# Mutating a Minibinder Against CheY

The target was CheY from Geobacteraceae, a response regulator of the kind used in bacterial chemotaxis. Its site combined a helix bearing hydrophobic and charged side chains with neighbouring loops, one rich in nonpolar residues.

Target sequence: MGGNFVVKRRVLIVDDTADIRLMLRYLIERENYEIVAEAADGVEAVERFFECRPDITIMDIDLPFKSGVQAAREILSRNGGARIIFCSGTAKHQELSELGSGGELPSFIRKPFLPAQLYRAMDMQC

Starting sequence of the 94-residue minibinder: QEDKEFFERFMKRIIEKARELIKNSDDDEAKRKIYKGLTVLYWVSDFFPDEDDDDDDFDGFSYDDISSGMSVDDFFDLFNRLFREFRRRIERRR

The two are predicted to dock like this:
């Protein structure tokens, strides 16, 4: 069994509902990921992003104070390589297309979604 | 065995009702909350009950909890009861 070390991908989760964040933590930490920060609104999301510099950000669009689209726009303007997966039940494609570059839409999961859909989206951000 | 079968059918019914409430609602804030609840229901139904050895966690639930006239408020009351039970199971594993 020699000495092994595994580098876990670092994840920021952003959702205004504490119970959703609890569930996301449970689902994500079961896989080879580490939750390095949580945020409950778009302002916190930007702050936590630059504090912890995650590999993947899972962003709810419908956040209080600053929407997830607005938070993502600010993050991407300062770090164009940021990897963000959006989650929403109500977001319009038009808002998300403004974030895309090179003709590709950002990664997006429509609520409701199964854990496998989340894992697939996260794996594609590798 | 019968607890697992009941859970699966119960979850399908409440998920179906949640979709109905979304379809019939004009209130964007209510829809947002129902979408969040529906997402949690999908997660719960996908991996719970796993094969856990505990016995009777759903004694307090029945198909009567999901009425044809269920309101949005009724849905959230039922959802909160379900989530509280699920939260207990998560916390026991940690």
């Amino acid at each position: 069994m020699g000495g092994n070390f595994v580098v876990k991908r670092r994840v920021l989760i952003v959702d205004d509902t504490a119970d959703i964040r609890l569930m996301l933590r449970y689902l994500i930490e079961r896989e080879n990921y580490e939750i390095v920060a949580e945020a409950a609104d778009g302002v916190e999301a930007v702050e936590r992003f630059f504090e912890c510099r995650p590999d993947i950000t899972i962003m709810d669009i419908d956040l209080p104070f600053k929407s997830g689209v607005q938070a993502a726009r600010e993050i991407l303007s300062r770090n164009g390589g940021a990897r963000i997966i959006f989650c929403s039940g109500t977001a319009k494609h038009q808002e998300l297309s403004e974030l895309g570059s090179g003709g590709e839409l950002p990664s997006f999961i429509r609520k409701p979604f199964l854990p496998a859909q989340l894992y697939r989206a996260m794996d594609m951000q590798c | 065995q019968e607890d697992k079968e009941f859970f699966e059918r119960f979850m399908k019914r409440i998920i179906e009702k949640a979709r109905e409430l979304i379809k019939n609602s004009d209130d964007d804030e209510a829809k947002r909350k129902i979408y969040k609840g529906l997402t949690v229901l999908y997660w719960v139904s996908d991996f719970f009950p796993d094969e856990d050895d505990d016995d009777d966690d759903f004694d307090g639930f029945s198909y009567d909890d999901i009425s044809s006239g269920m309101s949005v408020d009724d849905f959230f009351d039922l959802f909160n009861r379900l989530f509280r039970e699920f939260r207990r199971r998560i916390e026991r594993r940690r």

The binder faced this site with its second and third helices. All structures and effects on binding were computed by a predictive model rather than measured. Each mutant was made from the current lead, the best design up to that point.

## 1. W43G

The binder's Trp43, in helix 2, lay against target Ile20, Met23, Leu24, Leu27, Phe113 and Pro115, and hydrogen-bonded to the Phe113 backbone. Next to the starting design, W43G was predicted to bind worse and was discarded. It could not be placed reliably on the target. In this background, removing the indole probably left a hydrophobic patch uncovered.

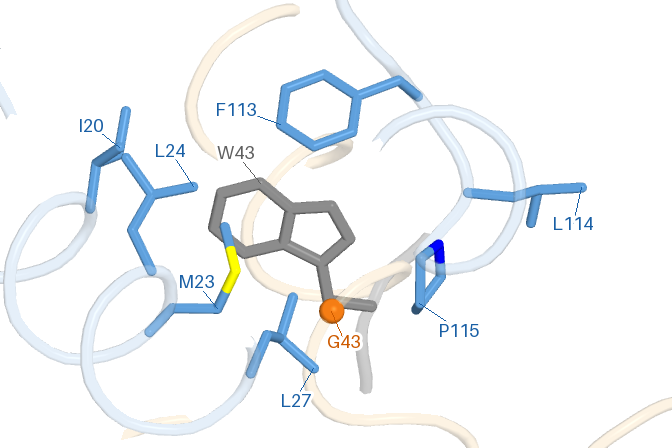
W43G, with the old side chain gray, the new residue orange and target residues, including Met23, Leu27 and Phe113, blue. Dashes in these pictures mark polar contacts in a single prediction; the text follows the consensus of the predictions, so the two can differ.

## 2. D46L

The binder's Asp46, in helix 2, touched target Leu114 and Pro115. Weaker binding was computed for D46L, which was dropped. Its docking was uncertain, but the result suggested that nonpolar neighbours alone did not make this a site for leucine.

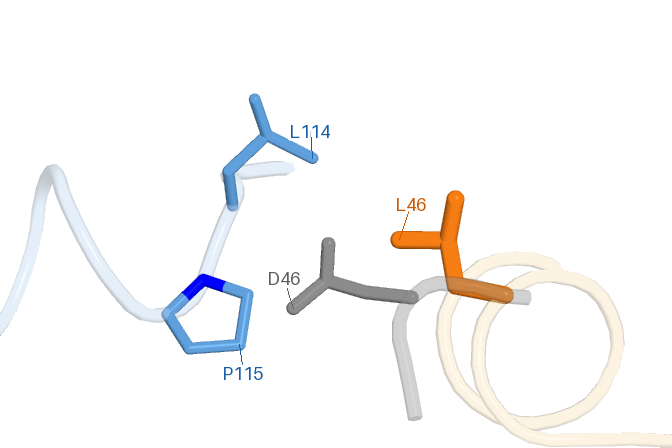
D46L beside target Leu114 and Pro115.

## 3. R32Q+Y35F+V44P

In binder helix 2, Arg32 formed a salt bridge with target Asp16 and touched Asp62. Binder Tyr35 met target Gly89, Thr90 and Lys111, while binder Val44 grazed target Met23. The triple mutant's predicted affinity was far lower, and it was rejected. No dependable binding geometry emerged. Proline may have disrupted the helix, although its effect was not isolated.

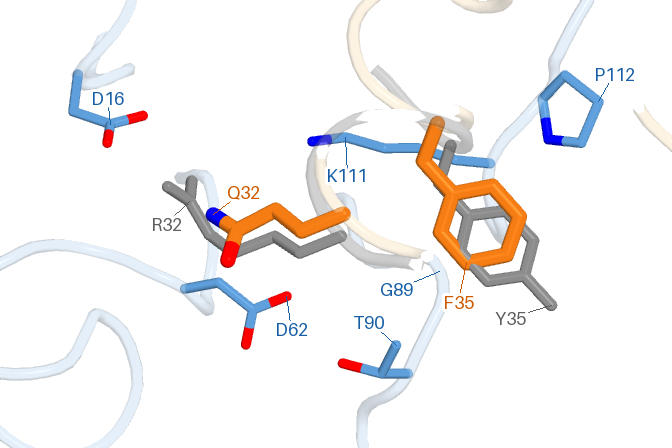
Y35F and R32Q overlaid on the earlier pose, near target Asp16, Asp62 and Lys111.

## 4. Y35F

Alone, Y35F removed the hydroxyl from binder Tyr35, beside target Gly89, Thr90 and Lys111. This mutant was modelled to bind worse than the current lead and was set aside. Its contacts were unresolved, but a wholly nonpolar ring may have suited these polar surroundings poorly.

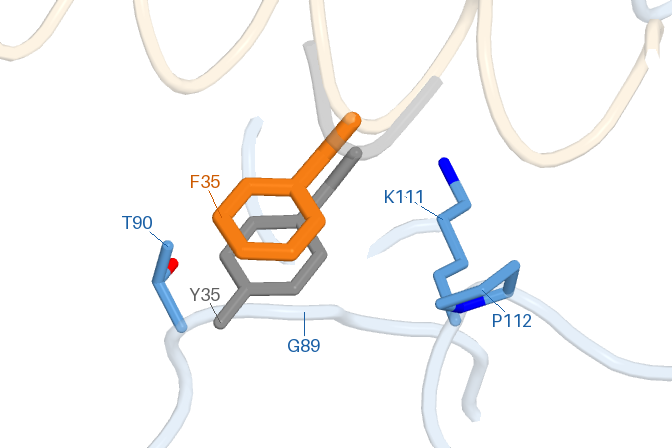
Y35F beside target Gly89, Thr90, Lys111 and Pro112.

## 5. Y35E+W43G+D50N

These mutations replaced binder Tyr35, by the target's loops; Trp43, on its hydrophobic patch; and Asp50, a loop residue without lasting target contact. The calculation gave tighter binding, and this mutant became the current lead.

Binder Glu35 now touched target Pro112, while Gly43 only brushed the target. Binder Val40 gained contact with target Asp19, and binder Asp46 formed a salt bridge with target Arg30. Meanwhile, binder Arg32 left target Asp62, and binder Lys36 lost its salt bridges to target Asp15 and Asp60. Helix 2 had apparently settled differently. Since W43G alone was unfavourable, its effect seemed to depend on context, and no single mutation could be credited.

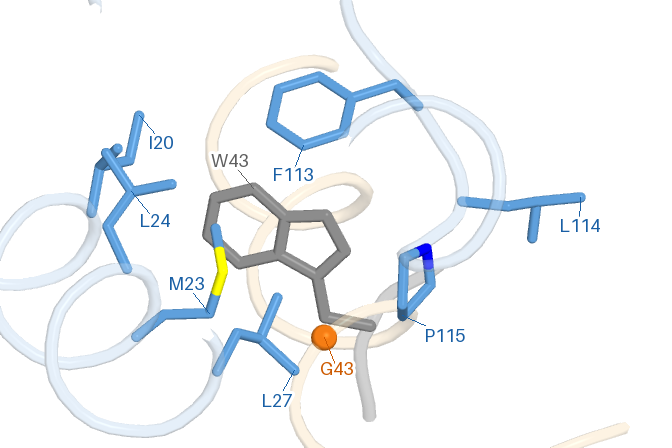
W43G among target residues including Ile20, Met23, Leu27 and Pro115.

## 6. F83L+F86N+R87E

In binder helix 3, Phe83 contacted target Asp19 and Leu22, Phe86 met target Tyr26, and Arg87 touched target Leu22. Predicted affinity fell far below that of the current lead, which was retained. The complex was poorly defined. Losing two aromatic rings and placing a negative charge near target Asp19 could each have contributed.

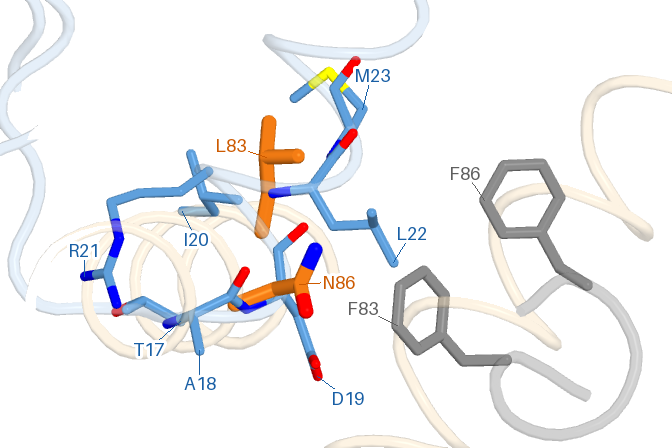
F83L and F86N overlaid on the earlier pose, near target Asp19, Leu22 and Met23.

## 7. R87N

R87N shortened binder Arg87, which rested against target Leu22. The mutant was expected to bind far worse than the current lead and was discarded. Its placement was unreliable. Asparagine probably lacked the reach to cover that leucine, and it offered no positive charge to nearby target Asp19.

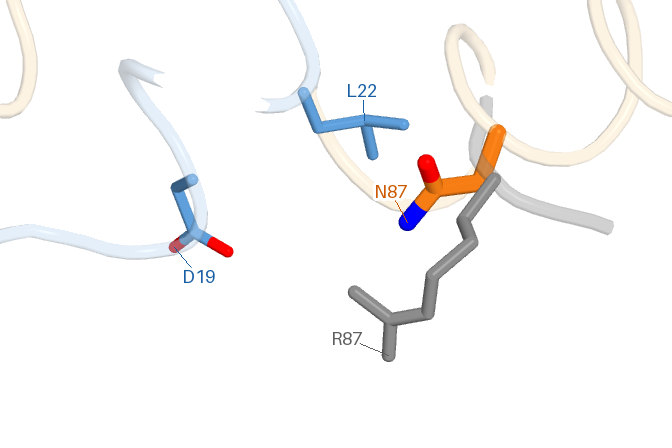
R87N beside target Asp19 and Leu22.

## 8. F47K

The binder's Phe47, in helix 2, leaned on target Tyr26. Much weaker binding was computed for F47K, and it was dropped. No clear arrangement emerged, but flexible, charged lysine was plausibly a poor substitute for one ring against another.

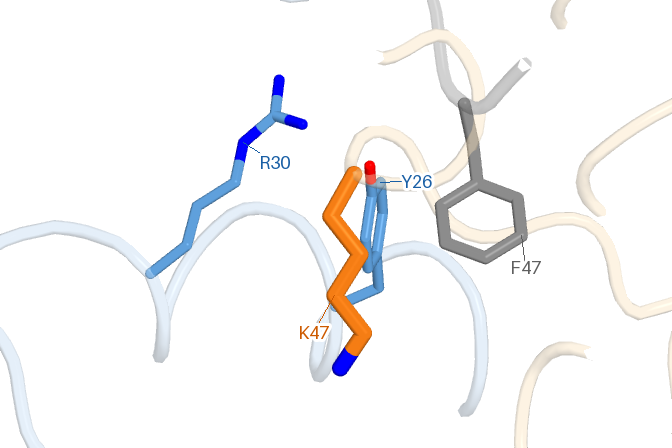
F47K overlaid on the earlier pose, with target Tyr26 and Arg30.

## 9. Y42F+F86Y+I90A

The binder's Tyr42, in helix 2, covered target Pro112, Phe113 and Leu114, while Phe86 and Ile90 in helix 3 met target Tyr26. This mutant had far lower predicted affinity and was rejected. Its interface could not be established. Alanine may have reduced the packing around target Tyr26, but either hydroxyl change could also have mattered.

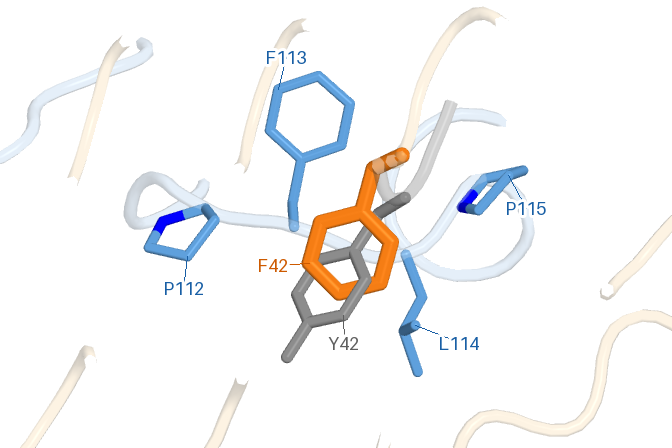
Y42F beside target Pro112, Phe113, Leu114 and Pro115.

## 10. F86Y

F86Y alone added a hydroxyl to binder Phe86, next to target Tyr26. Compared with the current lead, it was predicted to bind far worse and was not kept. There was no trustworthy structure to inspect, though burying a hydroxyl without a hydrogen-bond partner could explain the penalty.

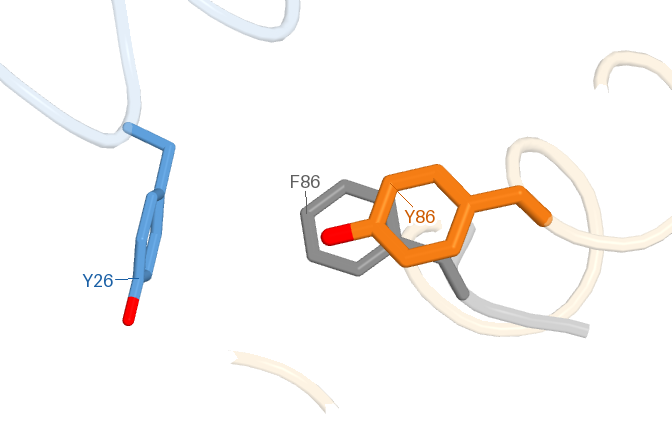
F86Y beside target Tyr26.

## 11. T39S

The binder's Thr39, in helix 2, sat against target Pro112 and Phe113. Computed binding was much weaker for T39S, which was discarded. Its docking remained unsettled. Threonine's methyl group probably supplied a close nonpolar fit that serine could not.

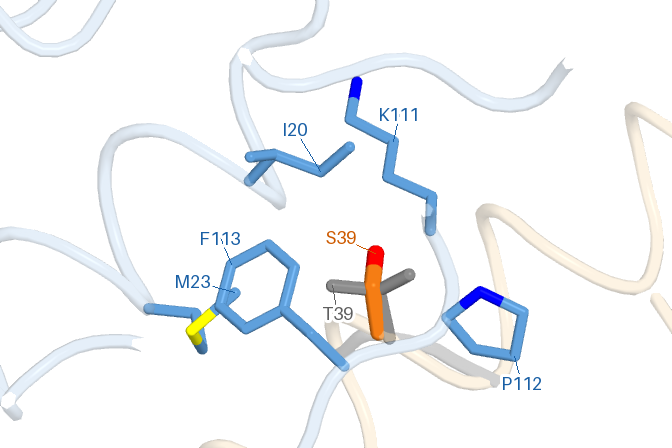
T39S overlaid on the earlier pose, near target Ile20, Pro112 and Phe113.

## 12. F83M

F83M replaced the binder ring that touched target Asp19 and Leu22. Predicted affinity was far higher, and the mutant became the current lead. Binder Met83 kept only the contact with target Asp19. The contacts alone did not explain the gain, though a slimmer, flexible side chain may have let helix 3 sit more comfortably.

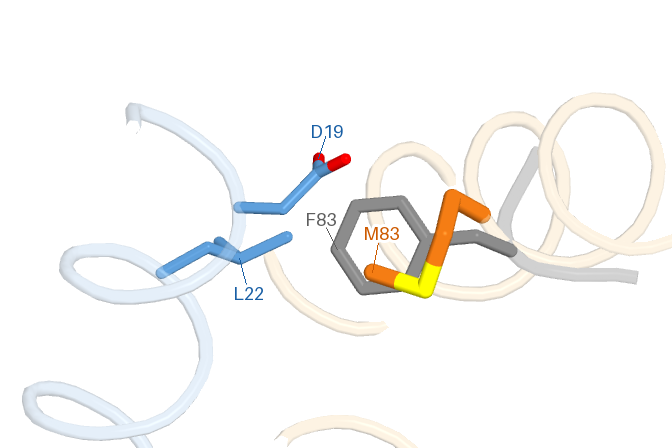
F83M beside target Asp19 and Leu22.

## 13. E51V

The binder's Glu51 lay in a loop and made no persistent target contact. E51V was modelled to bind better than the current lead and replaced it. Val51 also lacked a stable contact, so any benefit was presumably indirect, perhaps through loop shape or reduced negative charge.

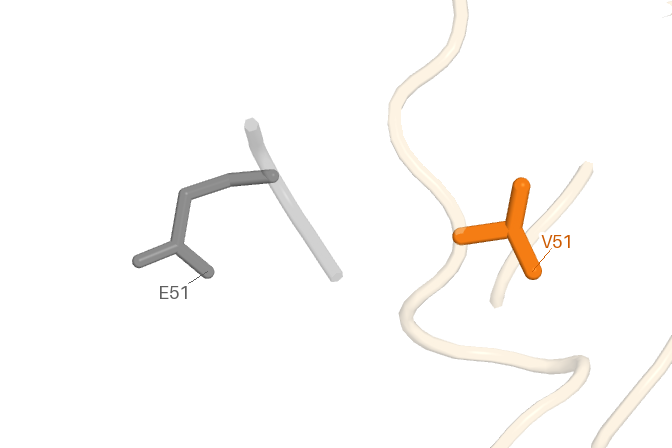
E51V, with the old binder overlaid on the new pose and no target residue close enough to draw.

## 14. T39I+V44A+I90L

Binder Thr39 now touched target Ile20, Pro112 and Phe113, while binder Val44 and Ile90 met target Met23 and Tyr26, respectively. The calculation gave much weaker binding, and the mutant was rejected. Its orientation on the target was uncertain. Crowding by isoleucine, lost packing at alanine and leucine's different branching were all possible causes.

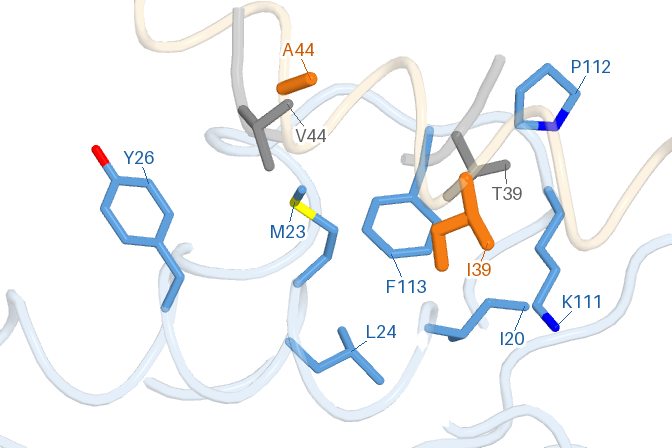
T39I and V44A near target Ile20, Met23, Pro112 and Phe113.

## 15. V40L

The binder's Val40, in helix 2, contacted target Asp19 and Ile20. V40L had far lower predicted affinity than the current lead and was dropped. Leucine kept both contacts and reached target Met23, while binder Arg94 no longer lay near the similarly charged target Arg25. These seemingly helpful changes did not explain the loss; the extra bulk may have disturbed the fit.

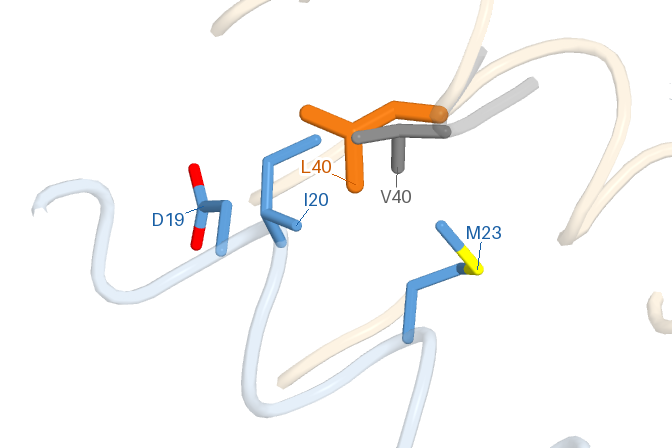
V40L beside target Asp19, Ile20 and Met23.

## 16. D46E

In the current lead, binder Asp46 hydrogen-bonded to target Tyr26 and paired with target Arg30. D46E was predicted to bind far worse and was discarded. Glutamate lost both interactions and touched target Pro115 instead. Binder Val44 left target Met23, binder Arg94 moved from target Arg25, and binder Lys36 gained a salt bridge with target Asp16. Although the charge was conserved, the extra methylene apparently misplaced the carboxylate.

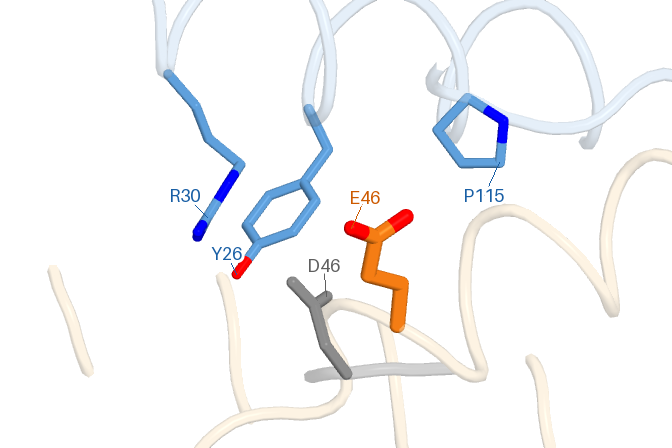
D46E beside target Tyr26, Arg30 and Pro115.

## The final design

The best design carried Y35E+W43G+D50N+E51V+F83M and was predicted to bind far better than the start, with a confidently modelled interface.

Final sequence: QEDKEFFERFMKRIIEKARELIKNSDDDEAKRKIEKGLTVLYGVSDFFPNVDDDDDDFDGFSYDDISSGMSVDDFFDLFNRLMREFRRRIERRR

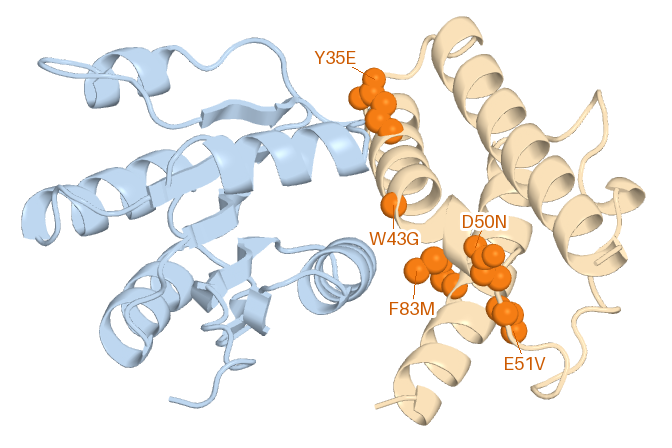
The final complex, with the target pale blue, the binder pale orange and side chains differing from the start as orange spheres.

## What this target wants from a binder

The predictions favoured closely fitted, largely nonpolar packing from binder helix 2. Leu38, Thr39 and Tyr42 covered the target loop around Pro112, while the compact Val40 and Val44 met target Ile20 and Met23. Target Tyr26 was best served by phenylalanines at binder positions 47 and 86, accompanied by Ile90. At binder position 83, flexible methionine was preferred to phenylalanine.

Around this core, the favoured charges had the right reach as well as the right sign: short binder Asp46 for target Arg30, and long binder Arg87 for target Asp19. Binder Arg94 also paired with target Glu29, although it was never varied. Away from the interface, valine was preferred to glutamate at binder position 51.

The predictions argued against serine at binder position 39, leucine at 40, leucine or glutamate at 46, lysine at 47, tyrosine at 86 and asparagine at 87. Phenylalanine at 35 was also disfavoured, and glycine at 43 was favoured only in the company of Y35E and D50N.